Biochemist: The target is a CBS domain-containing protein from Paenibacillus, and the binder is an 81-residue minibinder. Which surface does the binder cover?

Structural biologist: Mostly helical faces of the target: one around Ile86 to Gln95, one around Ile116 to Leu119, and one from Ala132 to Gly141. Loops near Gln97 to Arg99 and Ile124 to Asn127 fill in the edges. Much of this surface is nonpolar, with some polar groups and exposed backbone. All of it, structures and changes in binding alike, is computed; nothing here is a laboratory measurement.

Biochemist: Here are the two chains, each numbered from its first residue.
Target: MQIIEVMTRQVQTCQTSDPVEKAAKIMEQGNVGAVPIVDQAGRLTGIMTDRDIVLRGVAKNKDLRMTTCEELMTGEVKCCEPHTEIHEAANMLAQHQIRRLPVVDNQGRLVGICAIGDLAVRDIYINESGEALNQISKGSGTIQ
Starting binder: GKEYKLYLISAWEDKDGDEQYLFAIAKDIDDLEEAYFFMVTRDKDGTLYIIFFDDPDFPKKEITEKELKELIDEFIKELNQ

In silico complex, binder last:
């Protein structure tokens, strides 16, 4: 199963020239900790995190209404492509300890976002803690 | 009334041969917006590691099966009090 089959296509973003305050409002309204930053062509250029705003903005006494997203954003963005398999995306999310993975096309344009909850399309449901954790002990019997 | 419960969302073997187990702690498997996620990896040596998605200051940590059960059971009890 590929990310394009489960990803969210309507993504709220900021442009590099937008004030950081806009990103903070998107975070609050969407209950998300990160906002993709795009250029005028829609290419993913960075990501603004709530940690970026606190540590690089507020702690440095920046005026968030006047400071641009480009100034505070993280420029190295972990992302994937629409054809990425969902398990590979889950590995990427875990390795980087992030809940959301931007999806970009072959031109670097943001085409969607995959949240960790979007990966809940698999066949195994265990609704009790003892039984769910016992699947680890079973090893290959659980693996599909 | 719904309580938080533990769900195994997916289990697979990755390209490096490591086993991956994705878990959610949620009130409802059909509504994961407020769920807590963690992943457990079993490497080729049989060593377990846990990663929480919601705590970037919690490093990937080696854990035993017993420690994992105790940690998760305690976490769920705290959520449900």
């Amino acid at each position: 199963m590929q990310i394009i089959e489960v990803m969210t296509r309507q993504v709220q973003t900021c442009q590099t020239s937008d004030p950081v305050e806009k990103a903070a409002k998107i975070m609050e309204q969407g209950n998300v900790g990160a906002v993709p930053i795009v250029d005028q062509a829609g290419r993913l250029t960075g990501i603004m995190t709530d940690r970026d705003i606190v540590l690089r903005g507020v702690a440095k006494n920046k005026d968030l209404r006047m400071t641009t997203c480009e100034e505070l954003m993280t420029g190295e963005v972990k992302c994937c492509e629409p054809h990425t398999e969902i398990h590979e995306a889950a590995n990427m999310l875990a390795q980087h300890q992030i809940r959301r993975l931007p999806v970009v096309d072959n031109q670097g344009r943001l085409v969607g976002i995959c949240a960790i909850g979007d990966l809940a399309v698999r066949d195994i449901y265990i609704n009790e803690s003892g039984e769910a954790l016992n699947q680890i002990s079973k090893g290959s019997g659980t693996i599909q | 009334g719904k309580e938080y419960k533990l769900y195994l969302i997916s289990a697979w073997e990755d390209k490096d041969g490591d086993e991956q187990y994705l878990f959610a702690i949620a009130k409802d498997i059909d509504d994961l917006e407020e769920a807590y996620f963690f992943m457990v990896t079993r490497d080729k040596d049989g060593t377990l590691y846990i990663i929480f998605f919601d705590d970037p200051d919690f490093p990937k940590k080696e854990i035993t099966e017993k420690e994992l059960k105790e940690l998760i059971d305690e976490f769920i009890k705290e959520l449900n009090q």
The first variant has two replacements on strand 3 of the binder: leucine in place of Phe37 and isoleucine in place of Arg42. How does it fare?

Structural biologist: The modelled interaction gets much weaker, and the working design stays as it is. Originally, Phe37 rests against the target's Ile116 and Gly117, while the Arg42 side chain hydrogen-bonds to the backbone of the target's Ile136. The variant has no reliably predicted placement, so its new contacts can't be read. Losing an aromatic ring and a charged, hydrogen-bonding group may both matter, but the pair can't be separated.

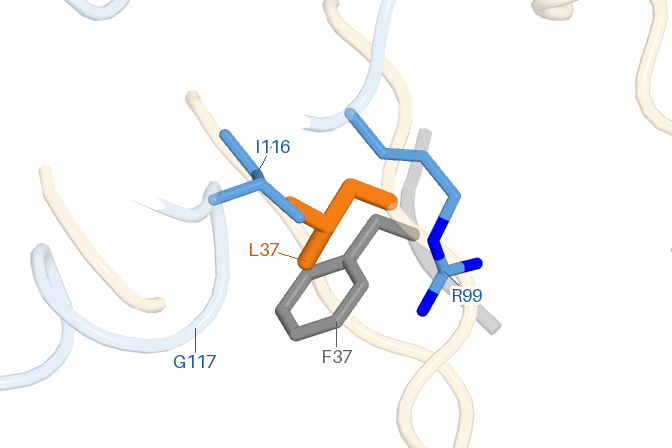
Leucine in place of the binder's Phe37, laid onto the earlier design's pose, near the target's Arg99, Ile116 and Gly117; the old side chain is gray, the new one orange and the target's residues blue. Throughout, dashed lines are the polar contacts of just the one model drawn; some don't hold up in repeat predictions, and the text doesn't count them.

Biochemist: Next is strand 1, with leucine in place of Ser10.

Structural biologist: The modelled interaction gets stronger, so this variant becomes the working design. Ser10 hydrogen-bonds to the target's His87; Leu10 gives that up and sits against the target's Ile86 instead. Nearby, the binder's Leu22 picks up the target's Leu119, though Tyr21 loses Thr142. A plausible reason is that a larger, nonpolar side chain suits the nonpolar residues here better than a small polar one.

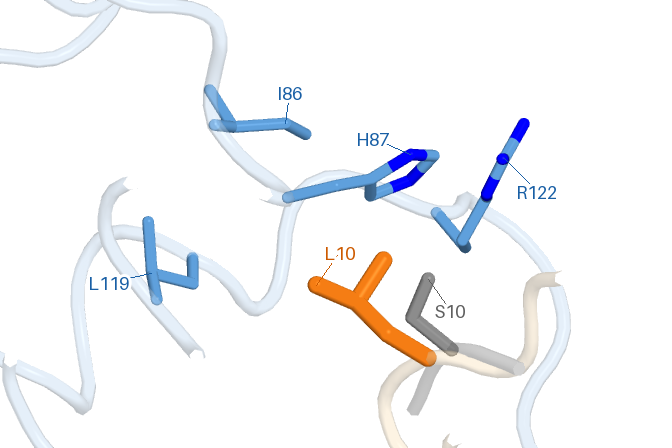
Leucine in place of the binder's Ser10, with the target's Ile86, His87, Leu119 and Arg122.

Biochemist: What about leucine in place of Glu19, on strand 2?

Structural biologist: The modelled interaction hardly changes, and the replacement is not kept. Glu19 touches the target's Gly139, Ser140 and Ile143, and its side chain hydrogen-bonds to the backbone of Ser140. Leu19 still touches Gly139 and Ser140 but loses the hydrogen bond. Perhaps nonpolar contact makes up for the lost polar one.

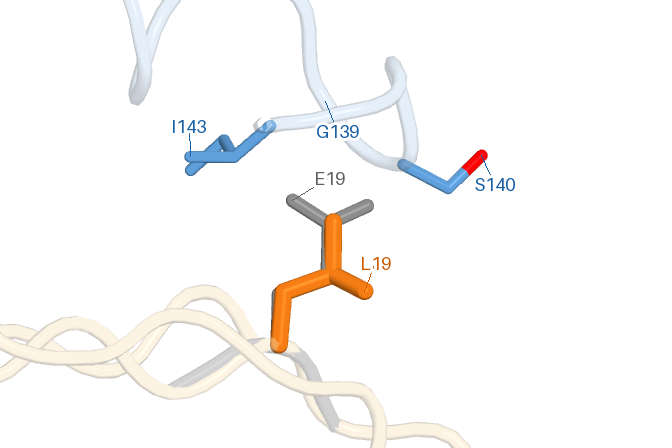
Leucine in place of the binder's Glu19, with the target's Gly139, Ser140 and Ile143.

Biochemist: The same position appears in a double variant: arginine in place of Lys5 and alanine in place of Glu19.

Structural biologist: Again the predicted binding stays about level, and the working design is unchanged. Position 5 makes only marginal contact with the target's Asn127 with either side chain, both positively charged. Ala19 has no lasting contact with the target, yet the variant holds its own. That suggests the Glu19 contacts contribute little overall, although a small offsetting effect from position 5 can't be excluded.

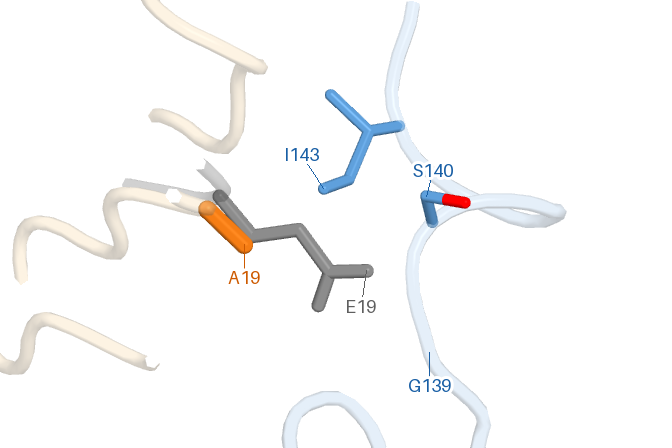
Alanine in place of the binder's Glu19, with the target's Gly139, Ser140 and Ile143.

Biochemist: Now leucine in place of Phe52, on strand 4, together with glutamine in place of Leu68, on helix 1.

Structural biologist: This pair makes the modelled interaction weaker, so it is dropped. Residue 52 hydrogen-bonds to the target's Gln97 through its own backbone, and that bond survives. Residue 68 still touches the target's Leu133. Elsewhere, Leu6 loses Ala132, Leu48 loses Ile136, and Glu65 loses its hydrogen bond to Ser137. Polar glutamine may suit the nonpolar Leu133 less well, but this variant can't assign the blame.

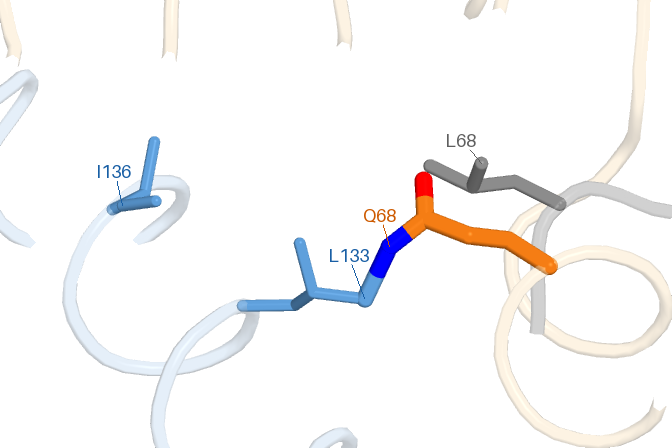
Glutamine in place of the binder's Leu68, with the target's Leu133 and Ile136.

Biochemist: Then serine in place of Trp12, on strand 1, with threonine in place of Asp55, in a loop.

Structural biologist: Predicted binding is weaker here, and the working design stands. Trp12 covers the target's His87 and Ala90; Ser12 reaches only His87. Residue 55 keeps its backbone hydrogen bond to Gln97, and Tyr21 gains one to the backbone of Ser140. The lost bulk at position 12 is a likely contributor, though the two replacements arrive together.

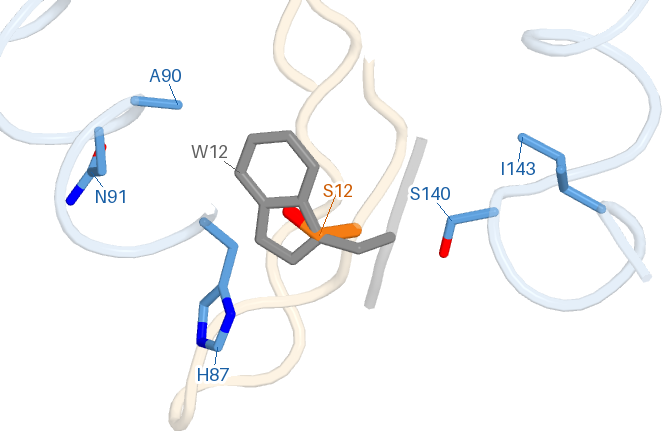
Serine in place of the binder's Trp12, with the target's His87, Ala90, Asn91, Ser140 and Ile143.

Biochemist: How about leucine in place of Ile29, in a loop?

Structural biologist: Little moves: the modelled interaction is about as strong as before, and the replacement is not adopted. Both side chains touch the target's Tyr125. They are nonpolar and the same size, which fits the flat result. Asp54 no longer rests against Arg99, with no clear cost.

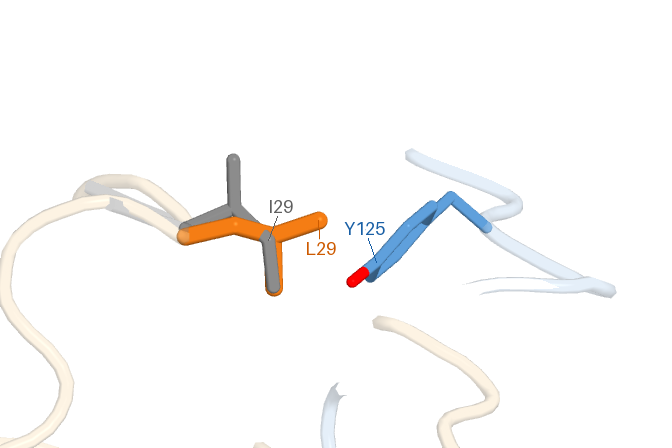
Leucine in place of the binder's Ile29, with the target's Tyr125.

Biochemist: Position 12 comes up again, this time alone: leucine in place of Trp12.

Structural biologist: The modelled interaction gets much weaker, and Trp12 stays. Leu12 touches the target's Ile86 and His87 but not Ala90. Leu10 loses Ile86, Phe37 loses Gly117 and Asp54 loses its packing with Arg99, while Tyr7 gains Ile126. Since leucine is also nonpolar, greasiness alone seems insufficient; tryptophan's size and aromatic ring probably matter.

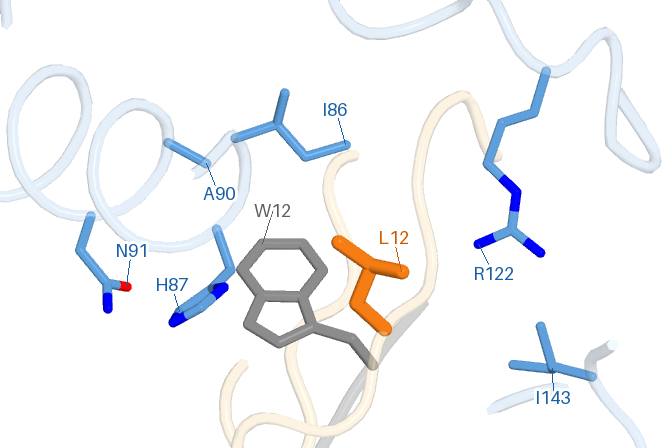
Leucine in place of the binder's Trp12, with the target's Ile86, His87, Ala90, Asn91, Arg122 and Ile143.

Biochemist: The next variant puts phenylalanine in place of Tyr21, on strand 2, and asparagine in place of Glu34, in a loop.

Structural biologist: The modelled interaction gets stronger, and both replacements carry forward. Tyr21 touches the target's Ile136 and Ile143; Phe21 touches Ile136, Gly139 and Ser140. Leu8 gains Ile124 and Ile143, and Ala11 gains Ser140. Asn34 makes only slight contact with Asn31, where Glu34 had nothing steady. Removing tyrosine's polar hydroxyl may help at this largely nonpolar contact, but asparagine's share is unknown.

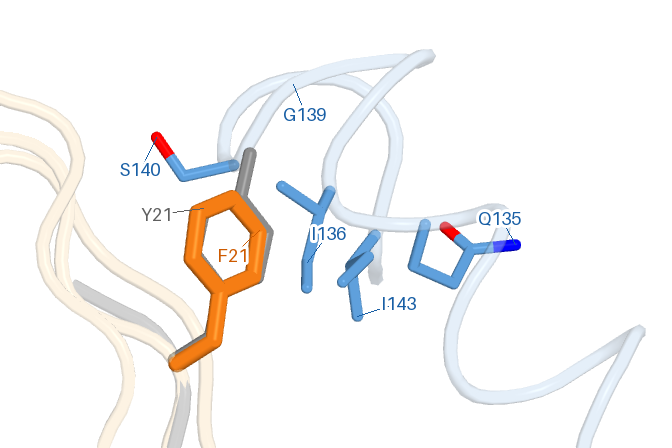
Phenylalanine in place of the binder's Tyr21, with the target's Gln135, Ile136, Gly139, Ser140 and Ile143.

Biochemist: And tyrosine in place of Phe53, in the loop after strand 4?

Structural biologist: That makes the modelled interaction much weaker, so Phe53 remains. Tyr53 keeps all of phenylalanine's contacts, with the target's Leu93, Ala94 and Ile116, and even adds a hydrogen bond to the backbone of Ala90. Meanwhile Leu8 loses Ile124, Leu22 loses Ile116 and Phe37 loses Gly117. The likely problem is a polar hydroxyl placed among nonpolar residues, a cost the new bond doesn't appear to repay.

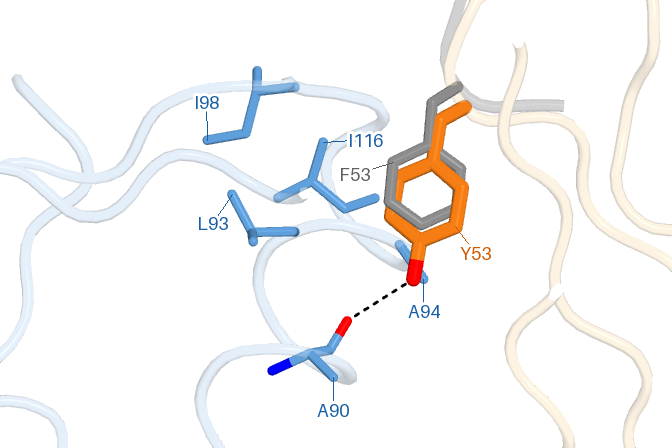
Tyrosine in place of the binder's Phe53, with the target's Ala90, Leu93, Ala94, Ile98 and Ile116.

Biochemist: Back on strand 1, consider valine in place of Ala11.

Structural biologist: Predicted binding gets weaker, and alanine is retained. Either side chain touches the target's Ser140 and Ile143. Around Val11, though, Leu8 loses Ile143, Leu10 loses Ile86 and Phe21 loses Ser140, while Glu19 gains Gly139. Valine's extra bulk may disturb its neighbors.

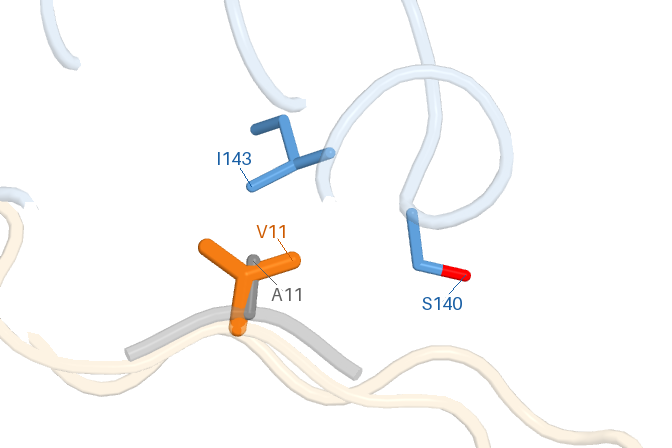
Valine in place of the binder's Ala11, with the target's Ser140 and Ile143.

Biochemist: On helix 1, there is a pair: alanine in place of Leu68 and isoleucine in place of Lys69.

Structural biologist: The modelled interaction holds about steady, and neither replacement is kept. Ala68 still touches the target's Leu133. Ile69 also touches Leu133, adds Gly130, and makes a hydrogen bond to Ser129 through its backbone. More nonpolar surface at 69 could be offsetting the smaller side chain at 68, but the pair doesn't show either effect alone.

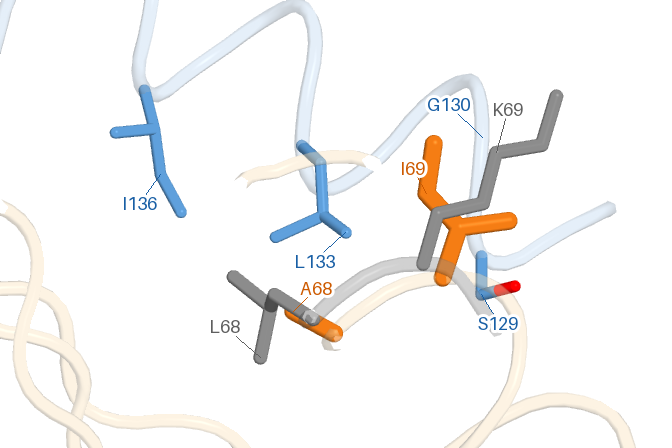
Alanine in place of the binder's Leu68 and isoleucine in place of Lys69, with the target's Ser129, Gly130, Leu133 and Ile136.

Biochemist: Position 29 returns, with alanine in place of Ile29.

Structural biologist: No real difference in predicted binding, so the working design keeps isoleucine. Ile29 touches the target's Tyr125, whereas Ala29 has no steady contact. The touch on Tyr125 therefore seems to add little.

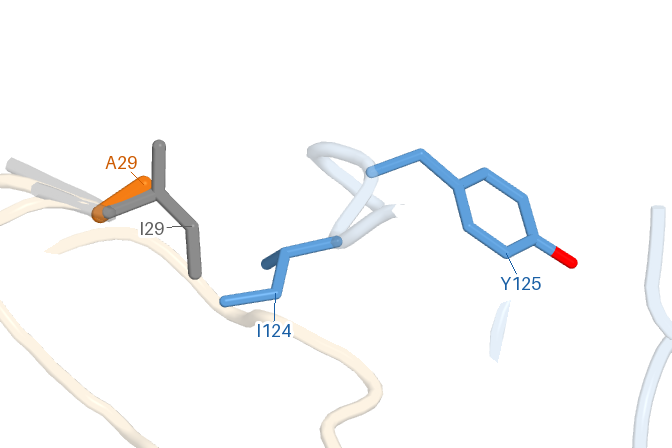
Alanine in place of the binder's Ile29, with the target's Ile124 and Tyr125.

Biochemist: What does isoleucine do in place of Phe53?

Structural biologist: The modelled interaction gets stronger, and this becomes the working design. Phe53 touches the target's Leu93, Ala94 and Ile116. Ile53 gives up Leu93, keeps the other two, and gains Ile98 and Arg99; Leu22 loses Leu119. Isoleucine is nonpolar, as this pocket seems to prefer, but the contacts don't fully explain why it surpasses phenylalanine.

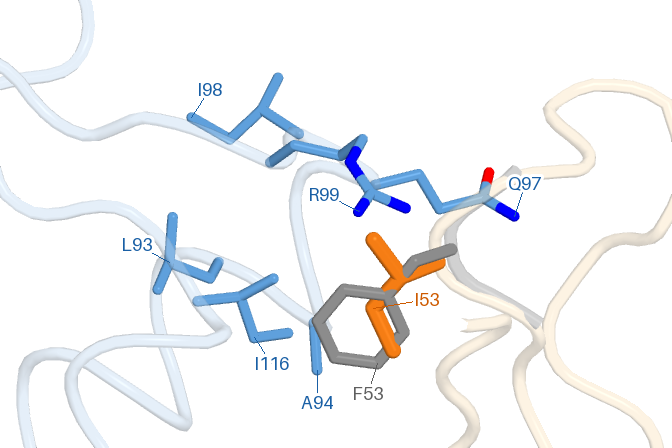
Isoleucine in place of the binder's Phe53, with the target's Leu93, Ala94, Gln97, Ile98, Arg99 and Ile116.

Biochemist: Next, lysine in place of Glu3, in a loop, with leucine in place of Glu19 once more.

Structural biologist: The predicted strength is about the same, and the pair is set aside. Residue 3 has no steady target contact either way. Glu19 hydrogen-bonds to Ser140, including its backbone; Leu19 touches only Gly139. Ala11 and Phe21 lose Ser140, and Phe21 also loses Gly139, while Leu10 gains His87 and Arg42 gains a hydrogen bond to the backbone of Ser137. These gains and losses may roughly cancel.

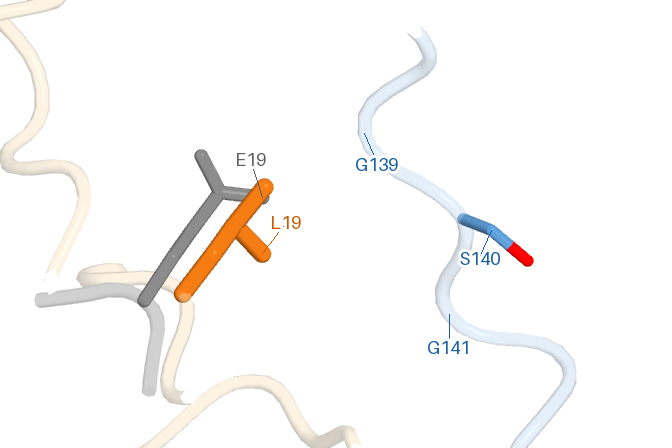
Leucine in place of the binder's Glu19, with the target's Gly139, Ser140 and Gly141.

Biochemist: Then leucine in place of Ile29, now joined by aspartate in place of Glu74, on helix 1.

Structural biologist: Once again the modelled interaction is essentially unchanged, and the working design stays put. Leu29 touches the target's Tyr125, where Ile29 now has no steady contact, and Ile53 loses Arg99. Residue 74 has no steady contact before or after, and its negative charge is preserved.

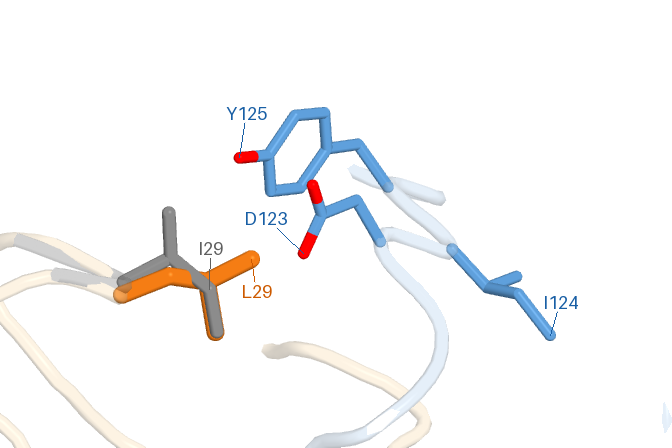
Leucine in place of the binder's Ile29, with the target's Asp123, Ile124 and Tyr125.

Biochemist: And lysine in place of Phe52, by itself?

Structural biologist: The modelled interaction stays about as strong, and Phe52 is retained. The hydrogen bond to Gln97 comes from residue 52's backbone, so it can persist despite a very different side chain. Glu13 gains a backbone hydrogen bond to Ser140, and Ile53 trades Arg99 for Gln97.

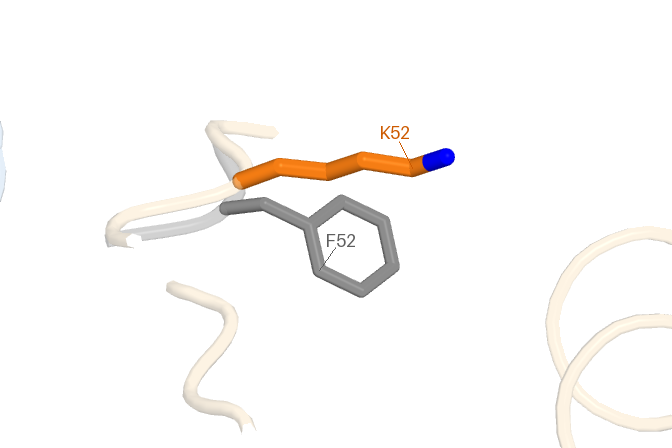
Lysine in place of the binder's Phe52, with no target residue close enough to be drawn.

Biochemist: So which design is the overall best?

Structural biologist: The one with isoleucine at 53, which also carries Leu10, Phe21 and Asn34. Its modelled interaction is much stronger than the starting design's.
Final binder: GKEYKLYLILAWEDKDGDEQFLFAIAKDIDDLENAYFFMVTRDKDGTLYIIFIDDPDFPKKEITEKELKELIDEFIKELNQ

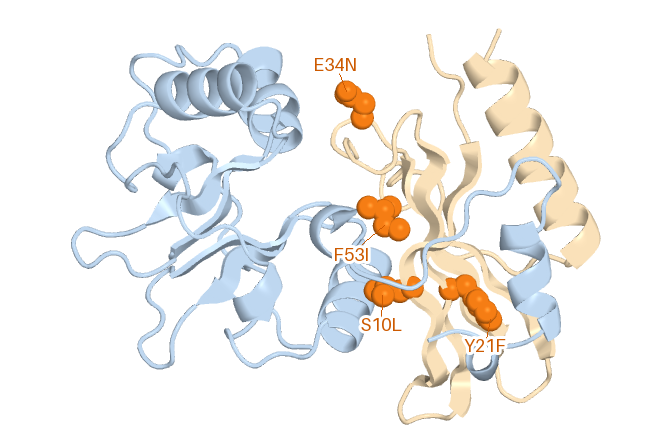
The whole final complex, with the target pale blue, the binder pale orange, and the side chains that differ from the start shown as orange spheres.

Biochemist: What, then, does this target want from a binder?

Structural biologist: The predictions favor a mostly nonpolar face with well-chosen sizes. Position 12 wants tryptophan over the target's His87 and Ala90: leucine alone is much worse, and serine does poorly in a pair. Position 10 favors leucine over serine near Ile86. Position 53 favors isoleucine, then phenylalanine; avoid tyrosine there. Position 11 should stay small, as alanine, beside Ser140 and Ile143.

Some advice is less certain. Phenylalanine at 21 looks favorable against Ile136, but it arrives with Asn34. Keeping both Phe37 and Arg42 is prudent, since they are only replaced together. At 68, leucine against Leu133 is a sensible default: glutamine appears in a weaker pair, alanine in a neutral one.

Positions 19 and 29 tolerate change, and 52 accepts lysine while its backbone still bonds to Gln97. Other contacts, such as the salt bridge from Asp54 to the target's Arg99, persist in the final model but are never tested by replacement. The broad lesson is to match size and polarity at each spot, because an added contact or hydrogen bond doesn't guarantee stronger predicted binding.